Biochemist: Which surface does this minibinder cover on its target, an F5/8 type C domain-containing protein from Actinomycetes?

Target sequence: MAGGTLPNQATLSNAQTGNGVSTNVADRGGVTERPALLKITTTVGATPTCTYAIEGSADGTSWFPVAYADSATPETVSVATFQLTTATTTYKILRPDQPWRFVRLAYSANTNVTNSADVTIF

Starting binder: DNYDHSFYGGMSLRRLRMMRRSIRNFLRMAEEFEADSKEERREKKELLRVVRRYLRAVERRIEALQ

Backbone model:
């Protein structure tokens, strides 16, 4: 659950269940070259799993994978989907030099995971 | 590894310095932000720890290229 709002934070999901795209889209505005930090907080029921794609768009209609790194190993880049299977808070660092003004999450194969997520834009 | 797999691969020194400035500015601004509840203070503390780790990684890359 996202708490109080720091400057430059945009909410993607607030306790969202099921599959689909995040209920909100983060608008990076004219600062698409600046880095961003994705935060996902999960709560879980039985045998939980959910697959995530971080997606970016220049126009809000065509969406493409966003390059990111795990905050614990920020030297490694990925565009792949990833899975979360526990109640935890996960951080991903989004690569700044991609042309995507808009960022969202896509949730698939969601079994008993409730997602809250936001993006901090530096 | 004969090529740069890092998140920062291909980024110019100028771009890295812009990133460093942006992250430092965020940290300064966030330190002035007062969280409204105990839970919000904990979440802020965790977020800033992650952001400071990110800043250190950017700074290390800048040092390597200078």
């Amino acid at each position: 659950m996202a708490g109080g709002t720091l400057p430059n934070q945009a909410t993607l999901s607030n306790a969202q269940t099921g599959n689909g795209v995040s209920t909100n889209v983060a608008d990076r505005g004219g600062v698409t070259e600046r880095p961003a930090l994705l935060k996902i907080t999960t709560t879980v029921g039985a045998t939980p799993t959910c697959t995530y794609a971080i997606e970016g768009s220049a126009d809000g209609t065509s969406w493409f994978p966003v390059a990111y790194a795990d905050s614990a190993t920020p030297e490694t880049v990925s565009v792949a989907t990833f899975q979360l299977t526990t109640a935890t808070t996960t951080y991903k660092i989004l690569r700044p030099d991609q042309p995507w003004r808009f960022v969202r999450l896509a949730y698939s194969a969601n079994t008993n995971v409730t997602n809250s997520a936001d993006v901090t834009i530096f | 590894d004969n090529y740069d797999h890092s998140f920062y691969g291909g980024m110019s020194l100028r771009r890295l310095r812009m990133m460093r400035r942006s992250i430092r500015n965020f940290l300064r601004m966030a330190e002035e932000f007062e969280a409204d509840s105990k839970e919000e203070r904990r979440e802020k503390k965790e977020l800033l720890r992650v952001v400071r780790r990110y800043l250190r990684a950017v700074e290390r890359r800048i040092e390597a290229l200078q």

Structural biologist: Its two helices cover strands bearing target Leu37, Tyr91 and Ile93, plus the terminal Phe122. Its N-terminal loop lies by target Glu75 and Arg95. All structures and outcomes here are predictions, untested by experiment. Each binder mutant is compared with the reference, the best design so far.

Biochemist: What do p.Ser6Ala and p.Arg53Pro do?

Structural biologist: Computed binding goes down. Binder residues 6 and 7 both loosen against target Glu75. Proline may also distort helix 2, but the effects aren't separable.

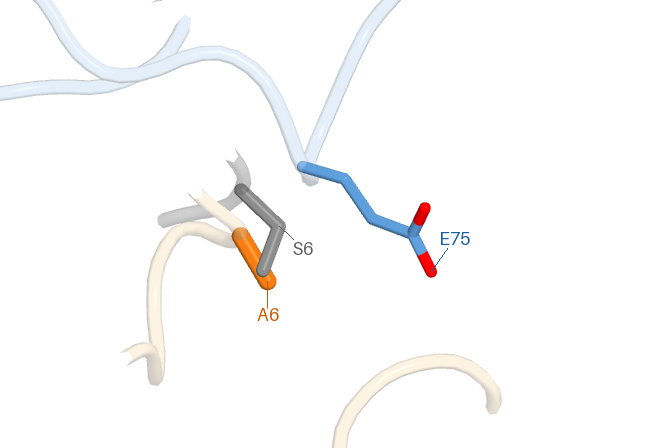
Binder p.Ser6Ala near target Glu75, with the old side chain gray, the new orange and the target blue. Dashes in these pictures mark polar contacts in a single prediction; some don't hold up in repeat predictions, and the text doesn't count them.

Biochemist: And p.Met29Ile, p.Glu46Ile and p.Val51Trp?

Structural biologist: A large predicted loss. The original helix residues touch target Pro7, Tyr91 and Phe122, respectively. The mutant cannot be placed reliably, so crowding by tryptophan is only a guess.

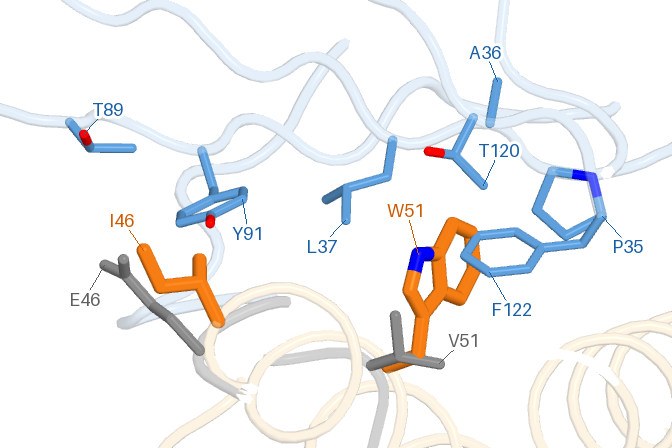
Binder p.Val51Trp and p.Glu46Ile, overlaid on the earlier pose, near target Tyr91 and Phe122.

Biochemist: What about p.Phe7Met with p.Phe26Tyr?

Structural biologist: They are predicted to boost binding, and become the reference. Flexible methionine keeps most of phenylalanine's contacts, including target Tyr68, Val77 and Ile93, while its backbone hydrogen-bonds to Arg95. In helix 1, tyrosine stays against target Phe122 and adds a hydrogen bond to Pro7's backbone. Either could be responsible.

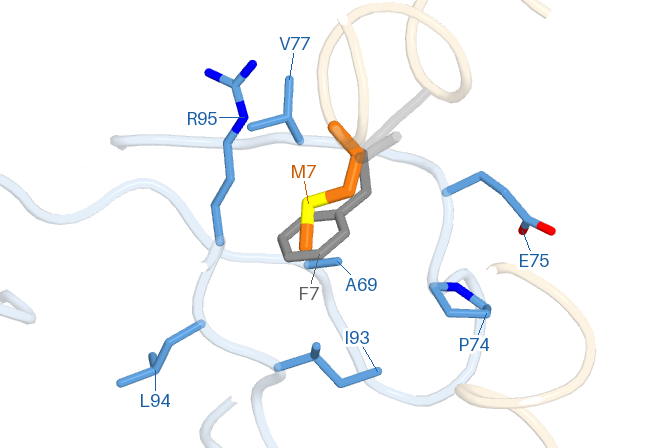
Binder p.Phe7Met among target Val77, Ile93 and Arg95.

Biochemist: Then p.Ser6His, in the loop?

Structural biologist: Computed binding goes up, and histidine stays. Serine's backbone bond to target Arg95 gives way to packing against Glu75, whose acidic side chain may suit a polar ring.

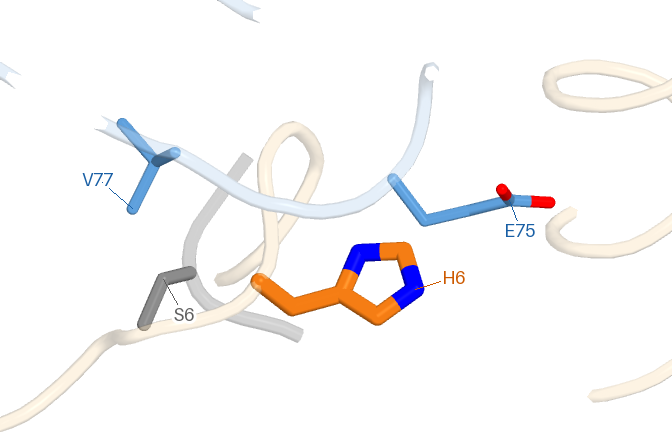
Binder p.Ser6His beside target Glu75 and Val77.

Biochemist: How do p.Met7Ala and p.Arg53His fare?

Structural biologist: They are expected to reduce affinity sharply. Alanine retains only target Glu75, abandoning the hydrophobic cluster. That probably outweighs histidine's new hydrogen bonds to the backbone of target Ser71 and Ala72.

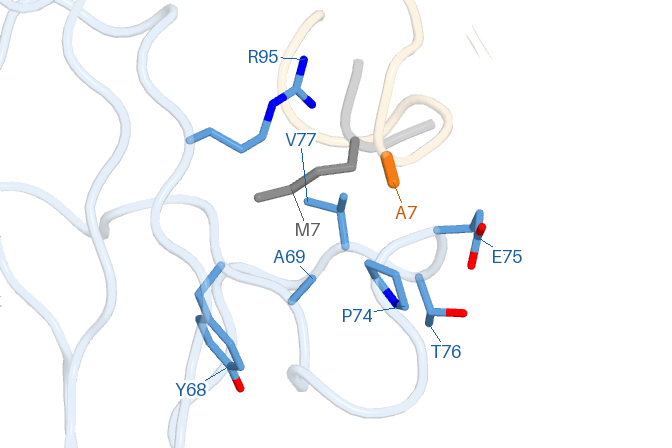
Binder p.Met7Ala among target Tyr68, Glu75 and Val77.

Biochemist: And p.Asp4Glu?

Structural biologist: Predicted binding is about level, so the reference stands. This loop position seems peripheral: aspartate grazes target Arg95, and glutamate grazes Val77.

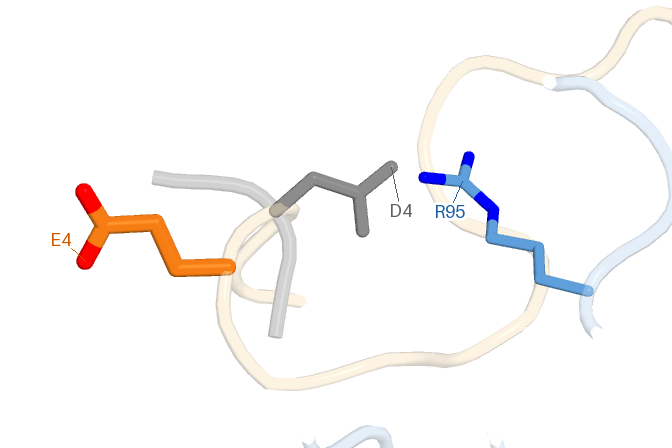
Binder p.Asp4Glu near target Arg95.

Biochemist: What of p.Glu43Asp, in helix 2?

Structural biologist: Computed binding hardly moves, and it isn't kept. The shorter acid loses a salt bridge to target Lys39, perhaps offset by one appearing between binder Arg15 and target Asp97.

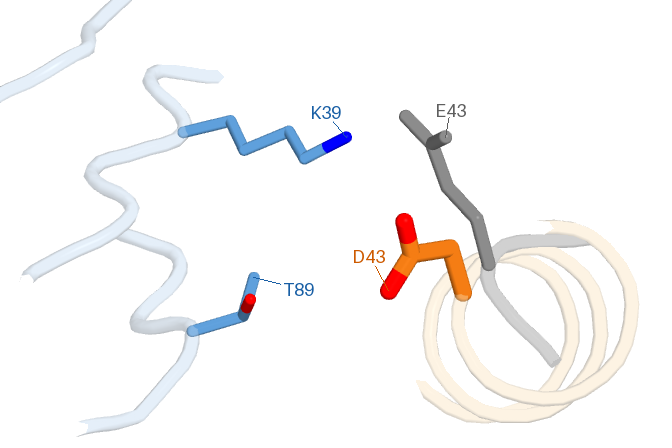
Binder p.Glu43Asp near target Lys39 and Thr89.

Biochemist: And p.His6Tyr?

Structural biologist: It is predicted to diminish binding. The larger ring only brushes target Glu75, and binder Met7 loses target Tyr68, suggesting a less snug loop.

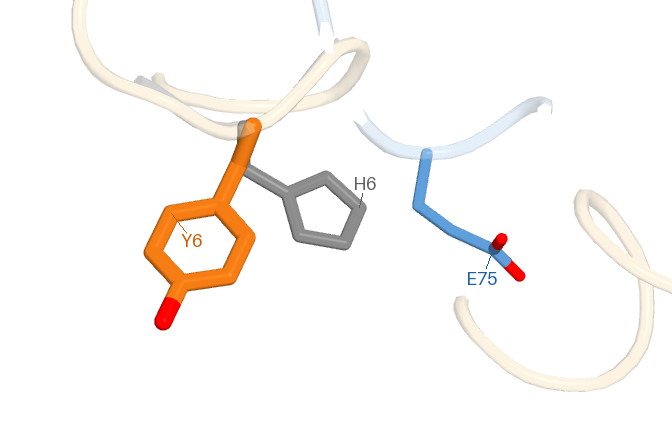
Binder p.His6Tyr beside target Glu75.

Biochemist: What happens with p.Leu47Val and p.Arg53Tyr?

Structural biologist: Computed binding goes down steeply. In helix 2, residue 47 trades target Tyr91 for Leu6, and residue 53 loses target Ala72. The binder shifts, and its Met7 loses a backbone bond to target Glu75, so the disturbance apparently reaches the loop.

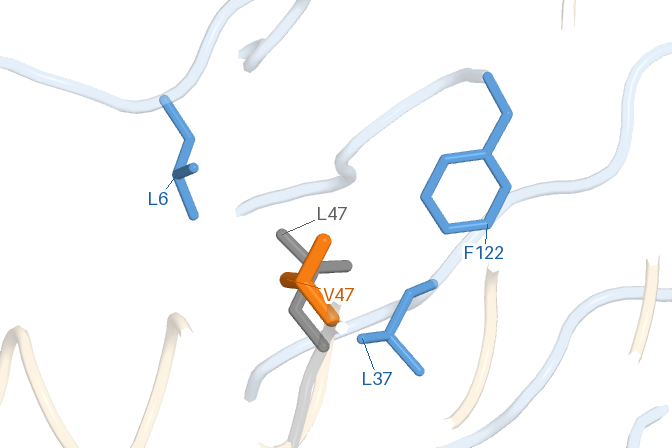
Binder p.Leu47Val near target Leu6, Leu37 and Phe122, with the old binder overlaid on the new pose.

Biochemist: How about p.Met29Glu, p.Ala30Val and p.Arg49Lys?

Structural biologist: A predicted gain, and all three carry forward. Their own contacts don't explain it: glutamate touches target Pro7 less than methionine does, and the other two have no consistent partner. Elsewhere, binder Arg15 gains a salt bridge to target Asp97.

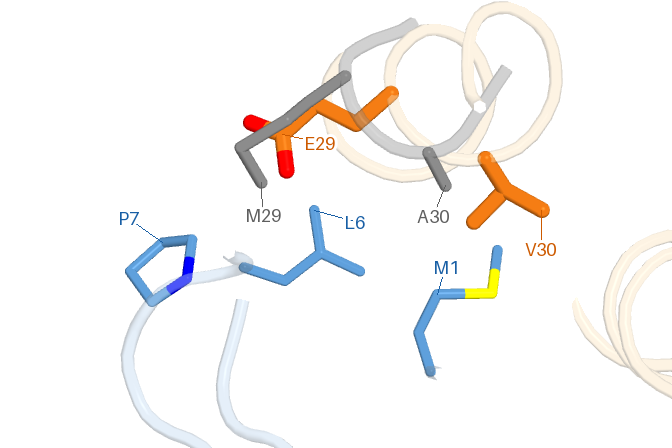
Binder p.Met29Glu and p.Ala30Val near target Leu6 and Pro7.

Biochemist: And p.His6Ala, p.Glu43Ala and p.Val50Asn?

Structural biologist: They are predicted to diminish binding greatly. Asparagine hydrogen-bonds to target Ser71 but loses valine's contact with Leu37, plausibly a poor trade on a nonpolar patch. Binder residues 6 and 7 also stop packing against target Glu75, so the cause is uncertain.

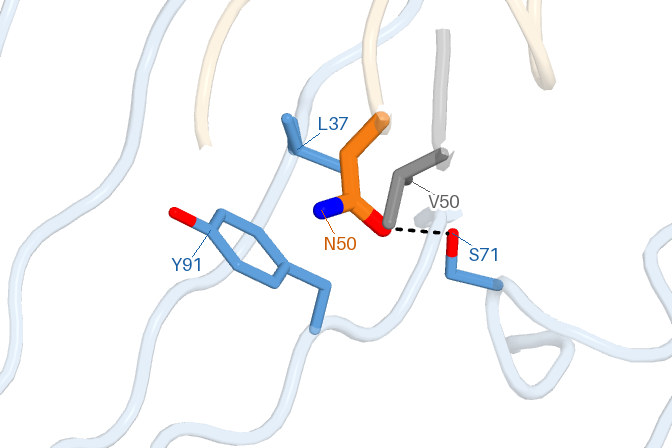
Binder p.Val50Asn among target Leu37, Ser71 and Tyr91.

Biochemist: What do p.Met11Gln, p.Arg15Lys and p.Ala57Ile give?

Structural biologist: A large predicted loss, with no dependable placement. In the reference, methionine lies over target Arg95 through Asp97, arginine links target Glu33 and Asp97, and alanine sits against target Pro74 and Glu75. Lysine may miss arginine's hydrogen bonds, or isoleucine may be too bulky.

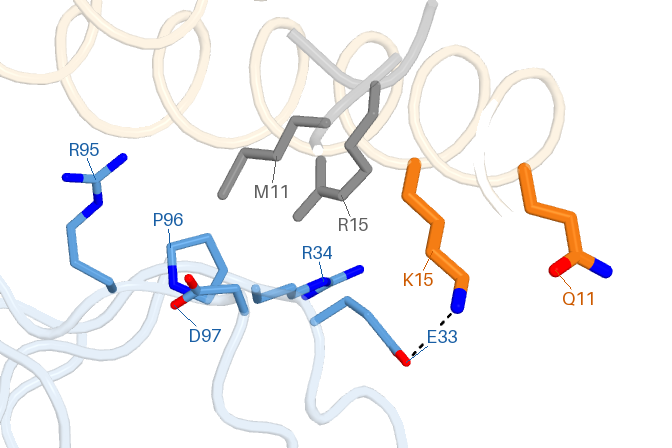
Binder p.Arg15Lys and p.Met11Gln near target Glu33, Pro96 and Asp97.

Biochemist: And p.Phe33Met with p.Glu46Leu?

Structural biologist: They are expected to enhance affinity, and join the reference. Binder loop residue 33 lets go of target Met1 and Gly4, while leucine keeps target Tyr91 and adds Thr89. A nonpolar side chain may suit that strand better than an acid, though neither substitution is isolated.

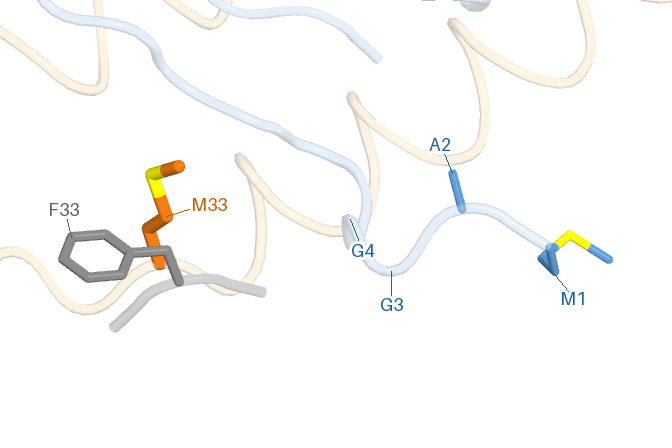
Binder p.Phe33Met near target Met1 and Gly4.

Biochemist: What about p.Glu29Met and p.Arg53Thr?

Structural biologist: Predicted binding is much the same, and neither is kept. Binder residue 29 touches target Pro7 either way, and residue 53 merely exchanges target Ala72 for Pro74.

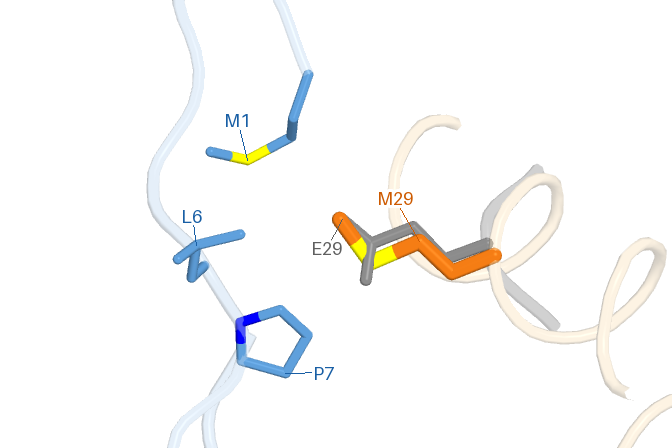
Binder p.Glu29Met near target Leu6 and Pro7.

Biochemist: Then p.Glu43Phe and p.Leu47Met?

Structural biologist: Computed binding goes far down. In the reference, glutamate skims target Lys39 and leucine rests on Tyr91. The mutant has no trustworthy bound model, so contacts cannot say why.

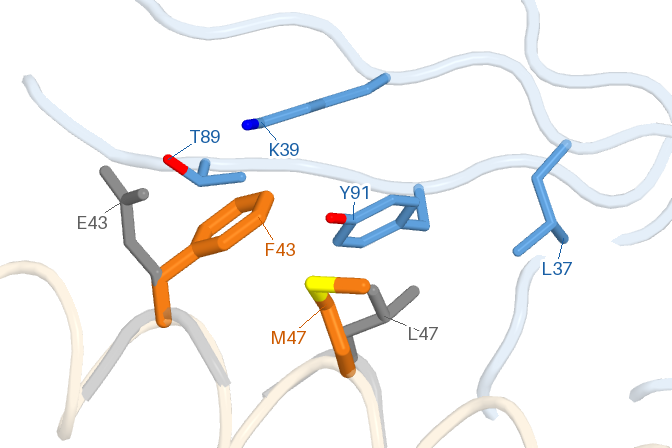
Binder p.Glu43Phe and p.Leu47Met, overlaid on the earlier pose, near target Lys39 and Tyr91.

Biochemist: And p.His6Ser with p.Glu29Met?

Structural biologist: No appreciable predicted change, so the reference holds. Methionine keeps target Pro7, while serine largely releases Glu75. Histidine's earlier advantage may depend on the surrounding sequence.

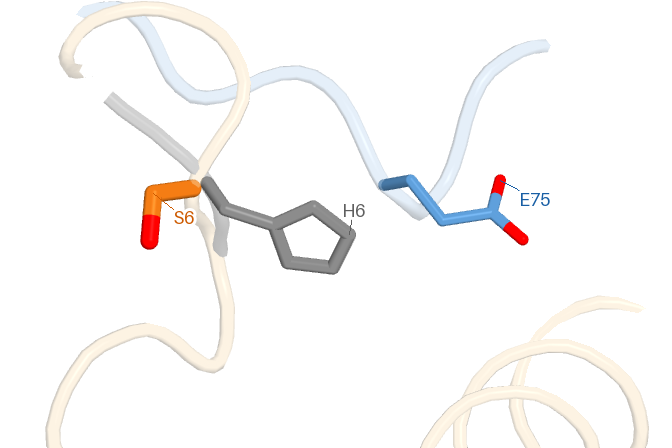
Binder p.His6Ser beside target Glu75.

Biochemist: What does p.Tyr8Arg do?

Structural biologist: It is expected to reduce affinity markedly. Tyrosine hydrogen-bonds to target Pro74's backbone and lies against Glu75; arginine finds no lasting partner, despite that nearby acid. The binder moves and its His6 and Met7 lose contacts, suggesting the ring braces the loop.

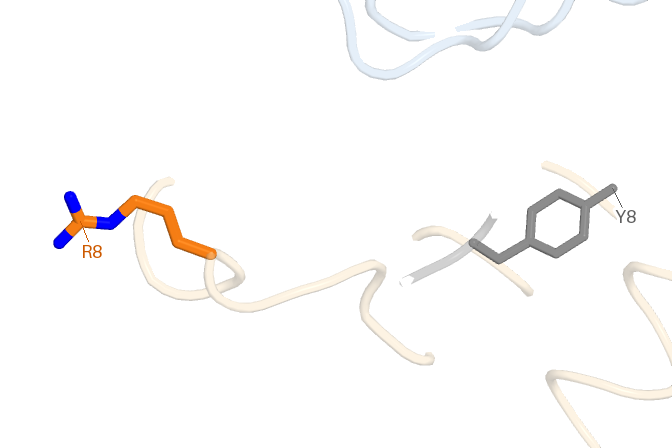
Binder p.Tyr8Arg, with the old binder overlaid on the new pose.

Biochemist: And p.Leu46Val with p.Val51Phe?

Structural biologist: A large predicted loss. The shorter residue 46 keeps target Tyr91 but loses Thr89. Residue 51 goes from grazing target Leu37 to pressing on Phe122, and binder Tyr8 loses its hydrogen bond. As with tryptophan, bulk here may unseat the binder.

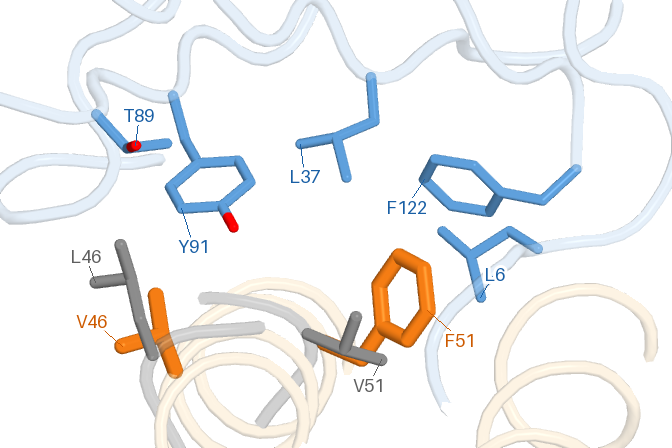
Binder p.Leu46Val and p.Val51Phe near target Thr89, Tyr91 and Phe122.

Biochemist: Which design is best overall?

Structural biologist: The one combining p.Ser6His, p.Phe7Met, p.Phe26Tyr, p.Met29Glu, p.Ala30Val, p.Phe33Met, p.Glu46Leu and p.Arg49Lys. It shows a large predicted gain over the start, with a confidently modelled interface.

Its sequence: DNYDHHMYGGMSLRRLRMMRRSIRNYLREVEEMEADSKEERREKKLLLKVVRRYLRAVERRIEALQ

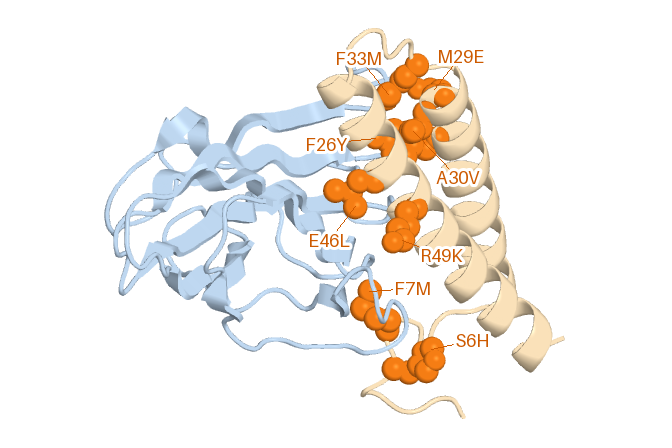
The final complex, with the target pale blue, the binder pale orange and substituted side chains as orange spheres.

Biochemist: So what does this target want from a binder?

Structural biologist: The predictions favor a closely seated loop, with a sizeable hydrophobic residue at binder position 7 against target Tyr68, Val77 and Ile93, and tyrosine at 8 bonding to target Pro74. Histidine at binder position 6 helps in at least one setting.

In helix 1, the favored design has Arg15 pairing with target Asp97 and Tyr26 against target Pro7 and Phe122. In helix 2, aliphatic Leu46, Leu47 and Val50 cover target Tyr91. Support for these comes from contacts and combined substitutions, so individual contributions remain inferred.

The predictions disfavor tyrosine at binder position 6 and arginine at 8. Less directly, they argue against alanine at 7, asparagine at 50, aromatic bulk at 51 and proline within helix 2.